# Shaping a nanobody against a YqcC family protein

Target, a YqcC family protein from Parashewanella: MTQLIQQKLQLIEQMLKKHDLWSAQTPTTEQLSSTTPFAYDVMPFEQWLQFIFIPKIQFLIDSEQALPSSMSISPMAEHVWGQQAQLEPLIELLKATDTLFND

Starting nanobody, numbered sequentially along its chain: EVQLVESGGGLVQPGGSLRLSCAASGRTSSVYAMGWFRQAPGKGRELVASIDWSDGRTYYPDSVEGRFTISRDNAKRMVYLQMNSLRAEDTAVYYCAARDSEDEFKPDLYWGQGTQVTVSS

Backbone model:
Amino acid sequence: MTQLIQQKLQLIEQMLKKHDLWSAQTPTTEQLSSTTPFAYDVMPFEQWLQFIFIPKIQFLIDSEQALPSSMSISPMAEHVWGQQAQLEPLIELLKATDTLFND
Amino acid sequence: EVQLVESGGGLVQPGGSLRLSCAASGRTSSVYAMGWFRQAPGKGRELVASIDWSDGRTYYPDSVEGRFTISRDNAKRMVYLQMNSLRAEDTAVYYCAARDSEDEFKPDLYWGQGTQVTVSS
Repeated sequence: MTQLIQQKLQLIEQMLKKHDLWSAQTPTTEQLSSTTPFAYDVMPFEQWLQFIFIPKIQFLIDSEQALPSSMSISPMAEHVWGQQAQLEPLIELLKATDTLFND
Repeated sequence: EVQLVESGGGLVQPGGSLRLSCAASGRTSSVYAMGWFRQAPGKGRELVASIDWSDGRTYYPDSVEGRFTISRDNAKRMVYLQMNSLRAEDTAVYYCAARDSEDEFKPDLYWGQGTQVTVSS
């Protein structure tokens, strides 16, 4: 389970880089500490994946803490990227990631 | 389940103004934030304004700061987007969105059907 999740995180990173969605600029302290309800109020969904989601899951893996028992990140990907056909493989990767956590 | 209906889109000249409205209905008691996204053809959907339902705090990206204003009417469960000094690059379908999930691993929102805003001379 943990090794498969680690592989998905690496693939998500690779796909974000492939499509020029991986940012070299680190979010500000205000963006990272934002308490806004959307989480996306201060960064695009791809930056949320890069700076919030991936590090959070990696931290849980590294600290041997419980992983989430349910996940649903792909509906957001479908809404924000669904009109960009070149991103369909990334959307499918996020669907597979959801499936891996939802058992 | 929450239903969102946008209105107020249309054709406007550069420099003009437009006000969008969004009505929320259904199980709205758990909604704690609403906002507006926009999407130009072939582009990603991007946030342009949000408002926290409990304390009224707002957020705007730099591209619209000072030109767009989000406001709310709690009694009617309505959210408004006042758009001033419109530019051609503001042309997009504008979507109202709402959030009622606190699960950080379920980021999706409720979405309206969208309303077209076209800025053209």

All structures and binding effects here were predicted, not measured, and may be mistaken.

## CDR3 and the residues around target Phe38

The first step combined Y59V, K106Y and P107Y. Binder Tyr59 touched target Asp41 and Val42, Lys106 lay against target Ser72, and Pro107 nestled among target Tyr40, Trp48 and Ile73. The binder with these swaps was predicted to fall far short of the starting design, which remained the current lead. Its placement was too uncertain to reveal new contacts, but tyrosine may have been too bulky at 107.

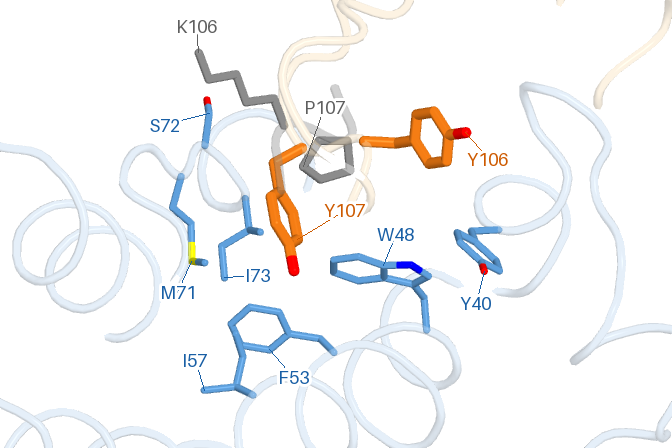
P107Y and K106Y near target Tyr40, Trp48 and Ser72, with old side chains gray, new ones orange and target residues blue. Throughout, dashed lines are the polar contacts of just the one model drawn; the text counts only contacts that most of the models share.

Next came Y32W, R99L and L109Y. Binder Tyr32 rested on target Pro37, while Arg99 and Leu109 met target Phe38. In predicted binding, the variant was far inferior to the current lead and was dropped. No reliable arrangement emerged; perhaps the larger rings crowded this target loop.

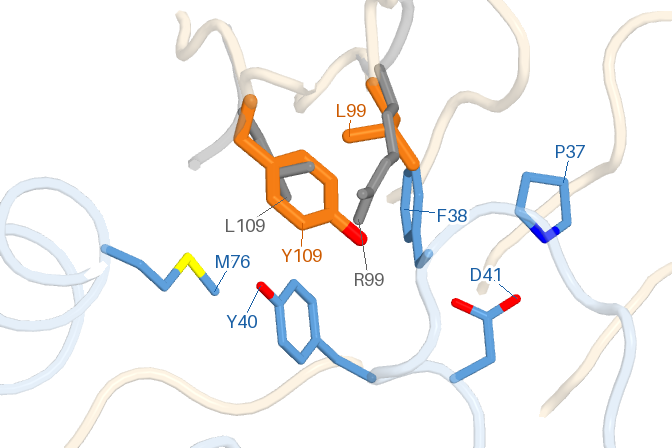
L109Y and R99L beside target Pro37, Phe38 and Met76.

S50Y, R99K and L109I changed three neighbours of target Phe38, of which Ser50 also hydrogen-bonded to target Asp41. With these swaps, modelled binding weakened sharply, and the current lead stood. The new contacts were unclear, though tyrosine plausibly overfilled the serine's space.

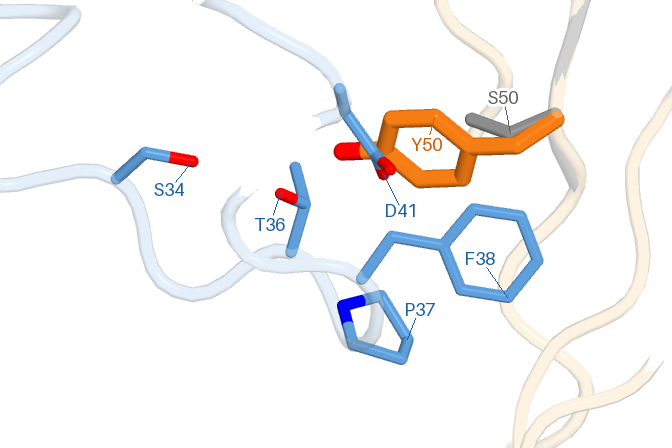
S50Y near target Pro37, Phe38 and Asp41.

## The target's helices and the CDR2 flank

The fourth step made G35K, F105Y and D108W. Binder Gly35 grazed target Phe38, Phe105 sat among target Phe53, Lys56, Ile57, Pro68 and Met71, and Asp108 hydrogen-bonded to target His79. This binder was predicted to underperform the current lead badly and was discarded. It could not be placed reliably. One possible cost was burying a hydroxyl in the largely nonpolar pocket around position 105.

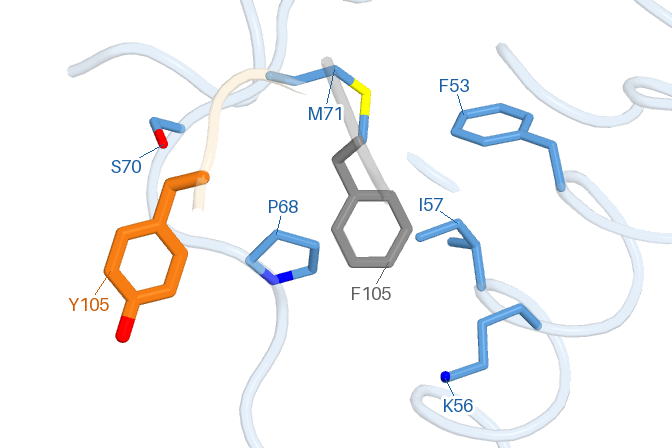
F105Y among target Phe53, Ile57, Pro68 and Met71.

Y59F, P107Y and L109Y altered contacts with target Asp41, Trp48 and Phe38, respectively. In computed binding, they left the nanobody far behind the current lead and were not kept. Its position was unresolved. Suspicion again fell on tyrosine at 107, although that swap was never tested alone.

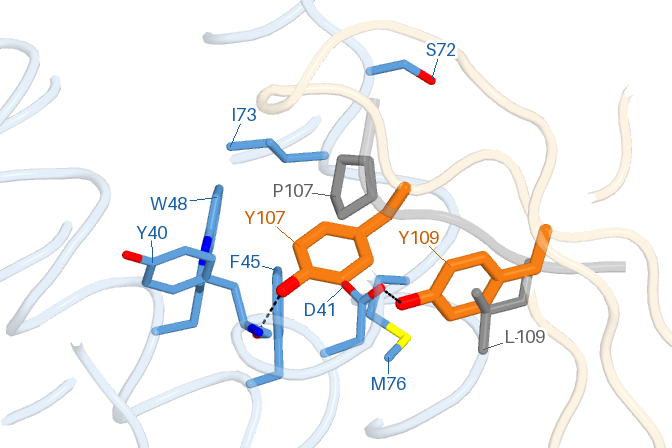
P107Y and L109Y near target Tyr40, Trp48 and Met76.

S50N, E104Y and P107I followed. Binder Ser50 bonded to target Asp41, Glu104 formed a salt bridge with target Lys56, and Pro107 touched target Trp48. With these swaps, predicted binding weakened, so the current lead stayed. No trustworthy contacts emerged, but a neutral tyrosine could not preserve the charge pair, which may have contributed.

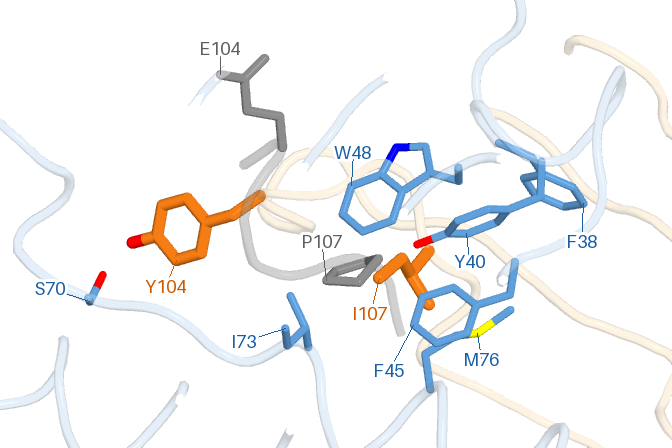
P107I and E104Y with target Trp48, Ser70 and Ile73.

The seventh step joined R57P, F105Y and D108K. Binder Arg57 and Asp108 hydrogen-bonded to target Thr35 and His79, respectively, and Phe105 filled its pocket. The resulting binder was expected to trail the current lead by a wide margin and was set aside. Its geometry was uncertain; proline may have strained CDR2, or the hydroxyl at 105 may again have lacked a partner.

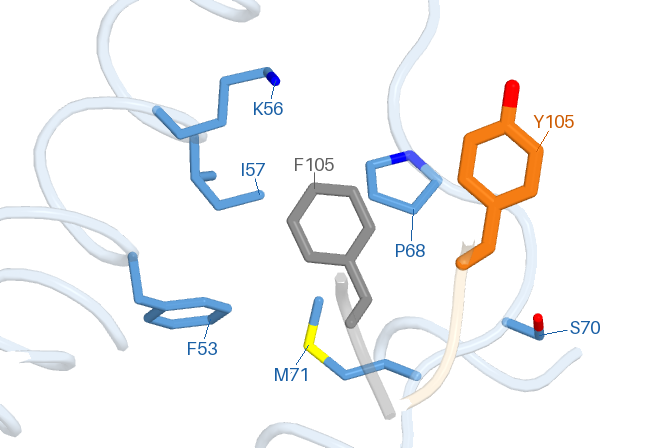
F105Y beside target Phe53, Lys56 and Met71.

S50Q, Y59V and F105L replaced two hydrogen-bond partners of target Asp41 and the ring against target Phe53. In predicted affinity, they made the binder much poorer than the current lead, which was retained. No dependable complex emerged. Leucine, although nonpolar, may have left part of the phenylalanine's pocket empty.

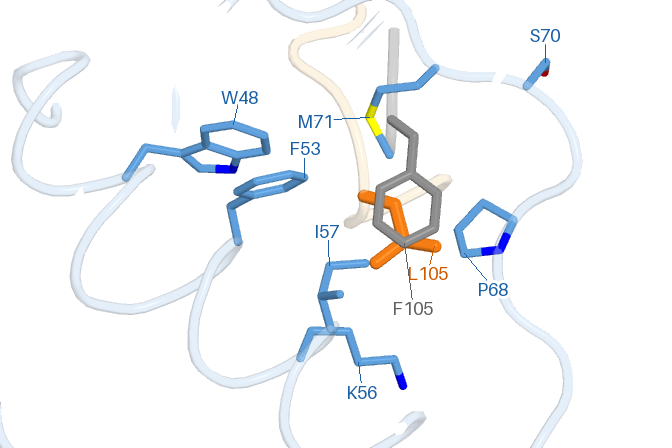
F105L among target Trp48, Phe53, Ile57 and Met71.

The ninth step made V31I, Y59I and P107L. Binder Val31 had no lasting target contact, Tyr59 hydrogen-bonded to the backbone of target Asp41, and Pro107 touched target Tyr40, Trp48 and Ile73, bonding to Tyr40 through its own backbone. With these swaps, predicted binding improved, and the variant became the current lead.

Binder Leu107 gave up target Tyr40 but kept Trp48 and Ile73, reached Ala39 and Met76, and formed a backbone-to-backbone hydrogen bond with Ser72. Unlike proline, leucine has a backbone NH to donate, and its side chain probably filled this nonpolar hollow better. Binder Ile59 lost the tyrosine's hydrogen bond but lay against target Thr36, Asp41 and Val42, while binder Ile31 still made no steady contact.

Neighbours shifted too: binder Phe105 reached target Trp48, and Asp108 traded its contact with target Pro75 for a hydrogen bond to Ser72. The changes pointed toward P107L, but its share of the gain was not isolated.

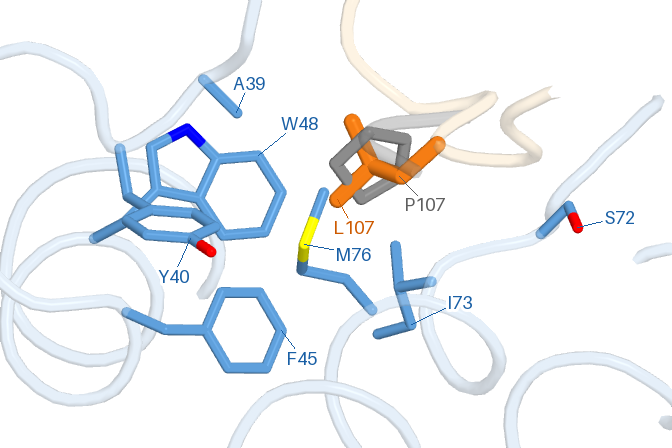
P107L among target Ala39, Trp48, Ser72, Ile73 and Met76.

## The target's Pro37 loop and nonpolar pockets

Building on that design, the next step made A33Y, S50P and D103L. Binder Ala33 touched target Pro37 and Phe38, Ser50 bonded to target Asp41, and Asp103 brushed target Ser70. This binder was predicted to underperform the current lead severely and was dropped. Its placement was unclear; tyrosine may have crowded the target loop, and proline lacked the serine's hydroxyl.

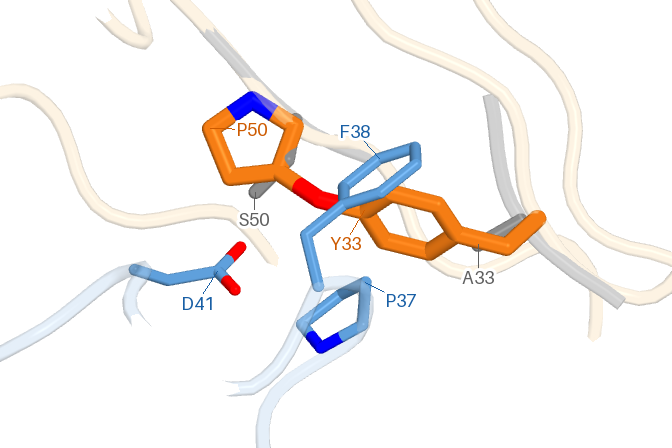
A33Y and S50P beside target Pro37, Phe38 and Asp41.

I51V, F105W and L107G came next. Binder Ile51 only skimmed target Pro37, whereas Phe105 and Leu107 both pressed against target Trp48. In modelled binding, the variant was far inferior to the current lead and went no further. No firm contacts could be read, but tryptophan plausibly overfilled one pocket while glycine emptied the other.

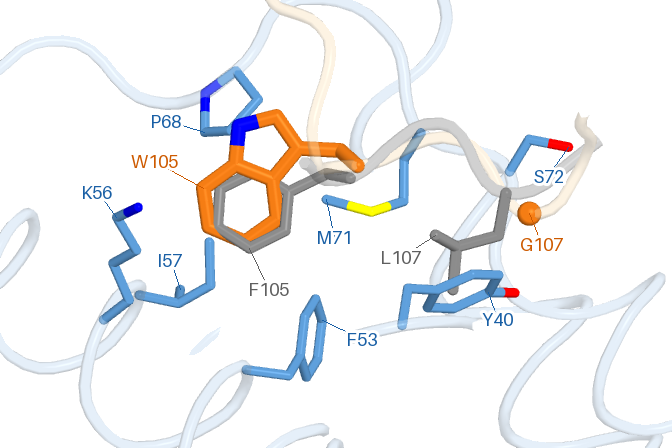
F105W and L107G near target Tyr40, Phe53, Met71 and Ser72.

The twelfth step combined Y32A, E104D and L109F. Binder Tyr32 lightly touched target Pro37, Glu104 paired with target Lys56, and Leu109 met target Phe38 and Met76. With these swaps, computed binding fell steeply, leaving the current lead unchanged. The complex was poorly defined. Aspartate may have been too short for the salt bridge, or phenylalanine too broad for the leucine's place.

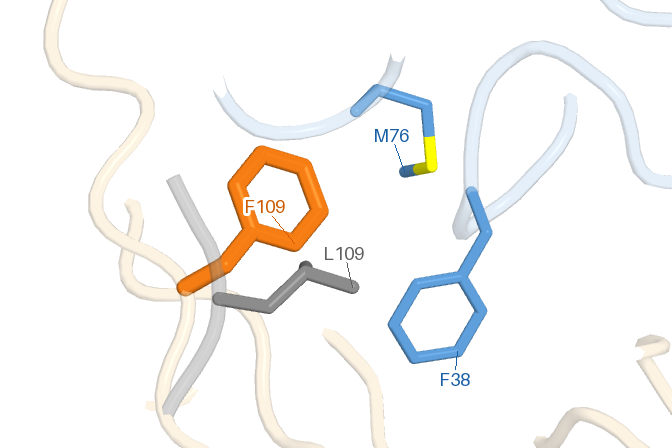
L109F beside target Phe38 and Met76.

G35D, A97I and L107I changed two small residues at the edge of target Phe38 and the leucine against target Trp48. The binder carrying them was expected to lag far behind the current lead and was discarded. Contacts offered no explanation, since its placement was unreliable. A buried charge at 35, or isoleucine's branching near the backbone at 107, could have interfered.

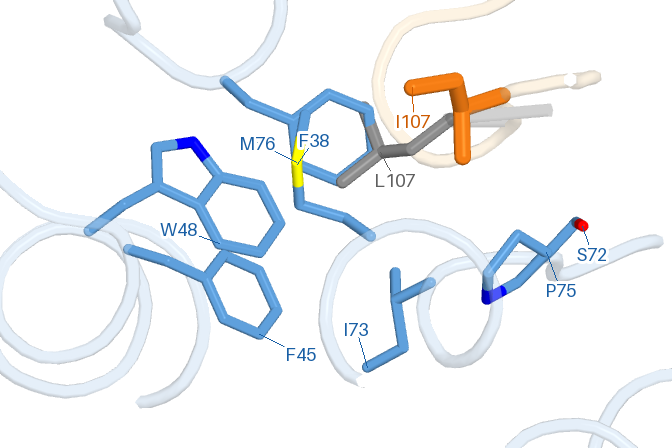
L107I among target Phe38, Trp48, Ile73 and Met76.

Y32F, A33S and L107F followed. Binder Tyr32 and Ala33 bordered target Pro37, and Leu107 sat among target Trp48, Ile73 and Met76. In predicted affinity, these swaps put the binder far below the current lead, and none was kept. The structure remained uncertain, but a rigid ring may have fitted poorly at 107, as suspected for tyrosine.

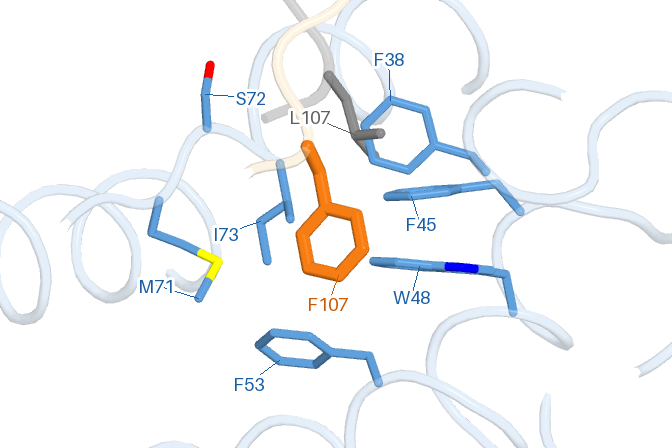
L107F near target Phe45, Trp48, Phe53 and Ile73.

## Around target Ser72 and Phe38

The fifteenth step made K106W, D108W and L109I. Binder Lys106 grazed target Ser70 and Ser72, Asp108 hydrogen-bonded to that same Ser72, and Leu109 touched target Phe38 and Met76. With these swaps, predicted binding weakened greatly, and the current lead stood. No clear binding mode emerged; two large rings may have disturbed the backbone pairing beside them.

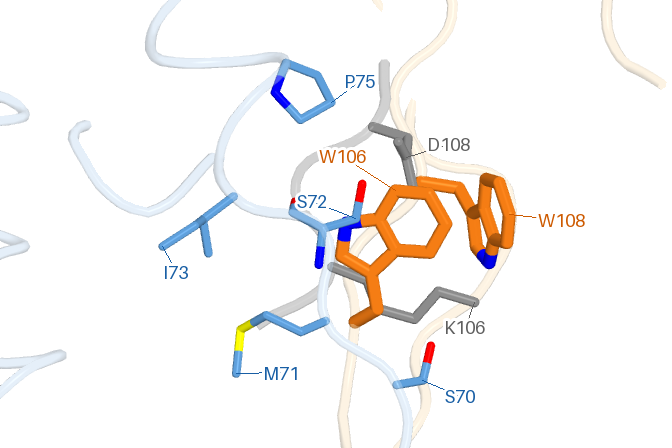
K106W and D108W near target Ser70, Ser72 and Pro75.

Then came S50D, R99H and F105K. Binder Ser50 bonded to target Asp41, Arg99 bonded to the backbone of target Pro37, and Phe105 occupied its pocket. This binder was predicted to do much worse than the current lead and was set aside. Its contacts were unresolved, but like charges may have repelled: binder Asp50 against target Asp41, and binder Lys105 against target Lys56.

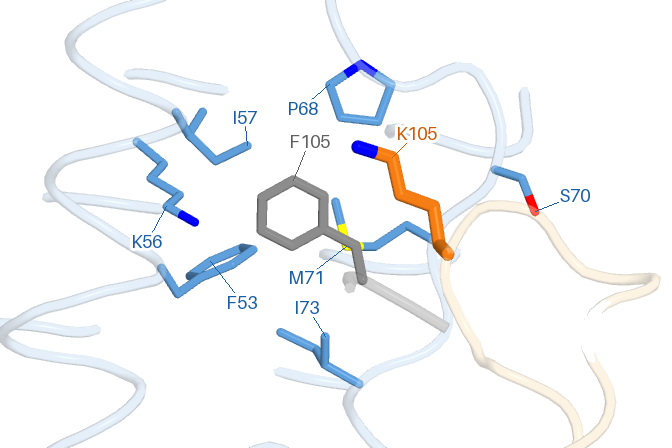
F105K among target Phe53, Lys56, Ile57 and Met71.

The next step combined D52L, R99K and D100E. Binder Asp52 scarcely reached target Pro37, Arg99 bonded to that proline's backbone and leaned on target Phe38, and Asp100 had no lasting target contact. In predicted binding, these swaps made the binder far superior to the current lead, which it replaced.

Binder Leu52 now rested on target Thr35 and Pro37, Lys99 kept the arginine's contacts, and Glu100 still had no steady partner. Binder framework residues Phe37, Arg45 and Leu47 all gained contact with target Tyr40. In exchange, binder Arg57 lost a hydrogen bond to the backbone of target Thr35, and Ile59 left target Thr36.

A nonpolar side chain probably suited the proline ring better than a carboxylate, which is costly to strip of water. Still, no single swap could be credited. R99K had also appeared in the unsuccessful third step, a reminder that a group's outcome need not describe each member.

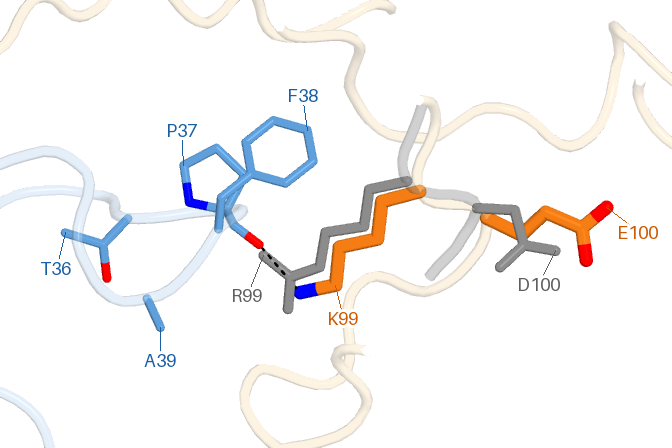
R99K and D100E near target Thr36, Pro37, Phe38 and Ala39.

## The whole interface

The best design overall carried V31I, D52L, Y59I, R99K, D100E and P107L, and was predicted to bind far better than the start.

Its sequence: EVQLVESGGGLVQPGGSLRLSCAASGRTSSIYAMGWFRQAPGKGRELVASILWSDGRTIYPDSVEGRFTISRDNAKRMVYLQMNSLRAEDTAVYYCAAKESEDEFKLDLYWGQGTQVTVSS

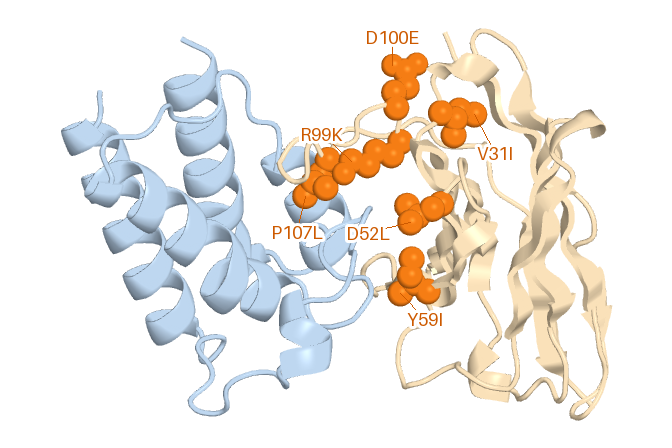
The final complex, with the target pale blue, the binder pale orange and side chains that differ from the start as orange spheres.

The predictions favored two nonpolar anchors in CDR3. Binder Phe105 filled the pocket lined by target Trp48, Phe53, Ile57, Pro68 and Met71, while binder Leu107 lay among target Phe38, Ala39, Trp48, Ile73 and Met76. Both paired their backbones with target Ser72. Acidic binder residues flanked them, Glu104 meeting target Lys56 and Asp108 meeting target Ser72.

Around the target's Pro37 and Phe38, the favored binder had small residues at 33 and 50, with the Ser50 hydroxyl available to target Asp41. It had aliphatic side chains at 52, 59 and 109, and a long hydrogen-bond donor at 99. Its framework completed the surface, with Phe37 and Leu47 against target Tyr40, and Arg45 and Trp111 against target His79.

The predictions disfavored combinations that replaced binder Phe105, Ser50 or Leu109, put a ring, glycine or isoleucine at 107, added charge at 35, or removed the acids at 104 and 108. Because the swaps always came in groups, these were warnings about combinations, and no individual swap was shown to be responsible.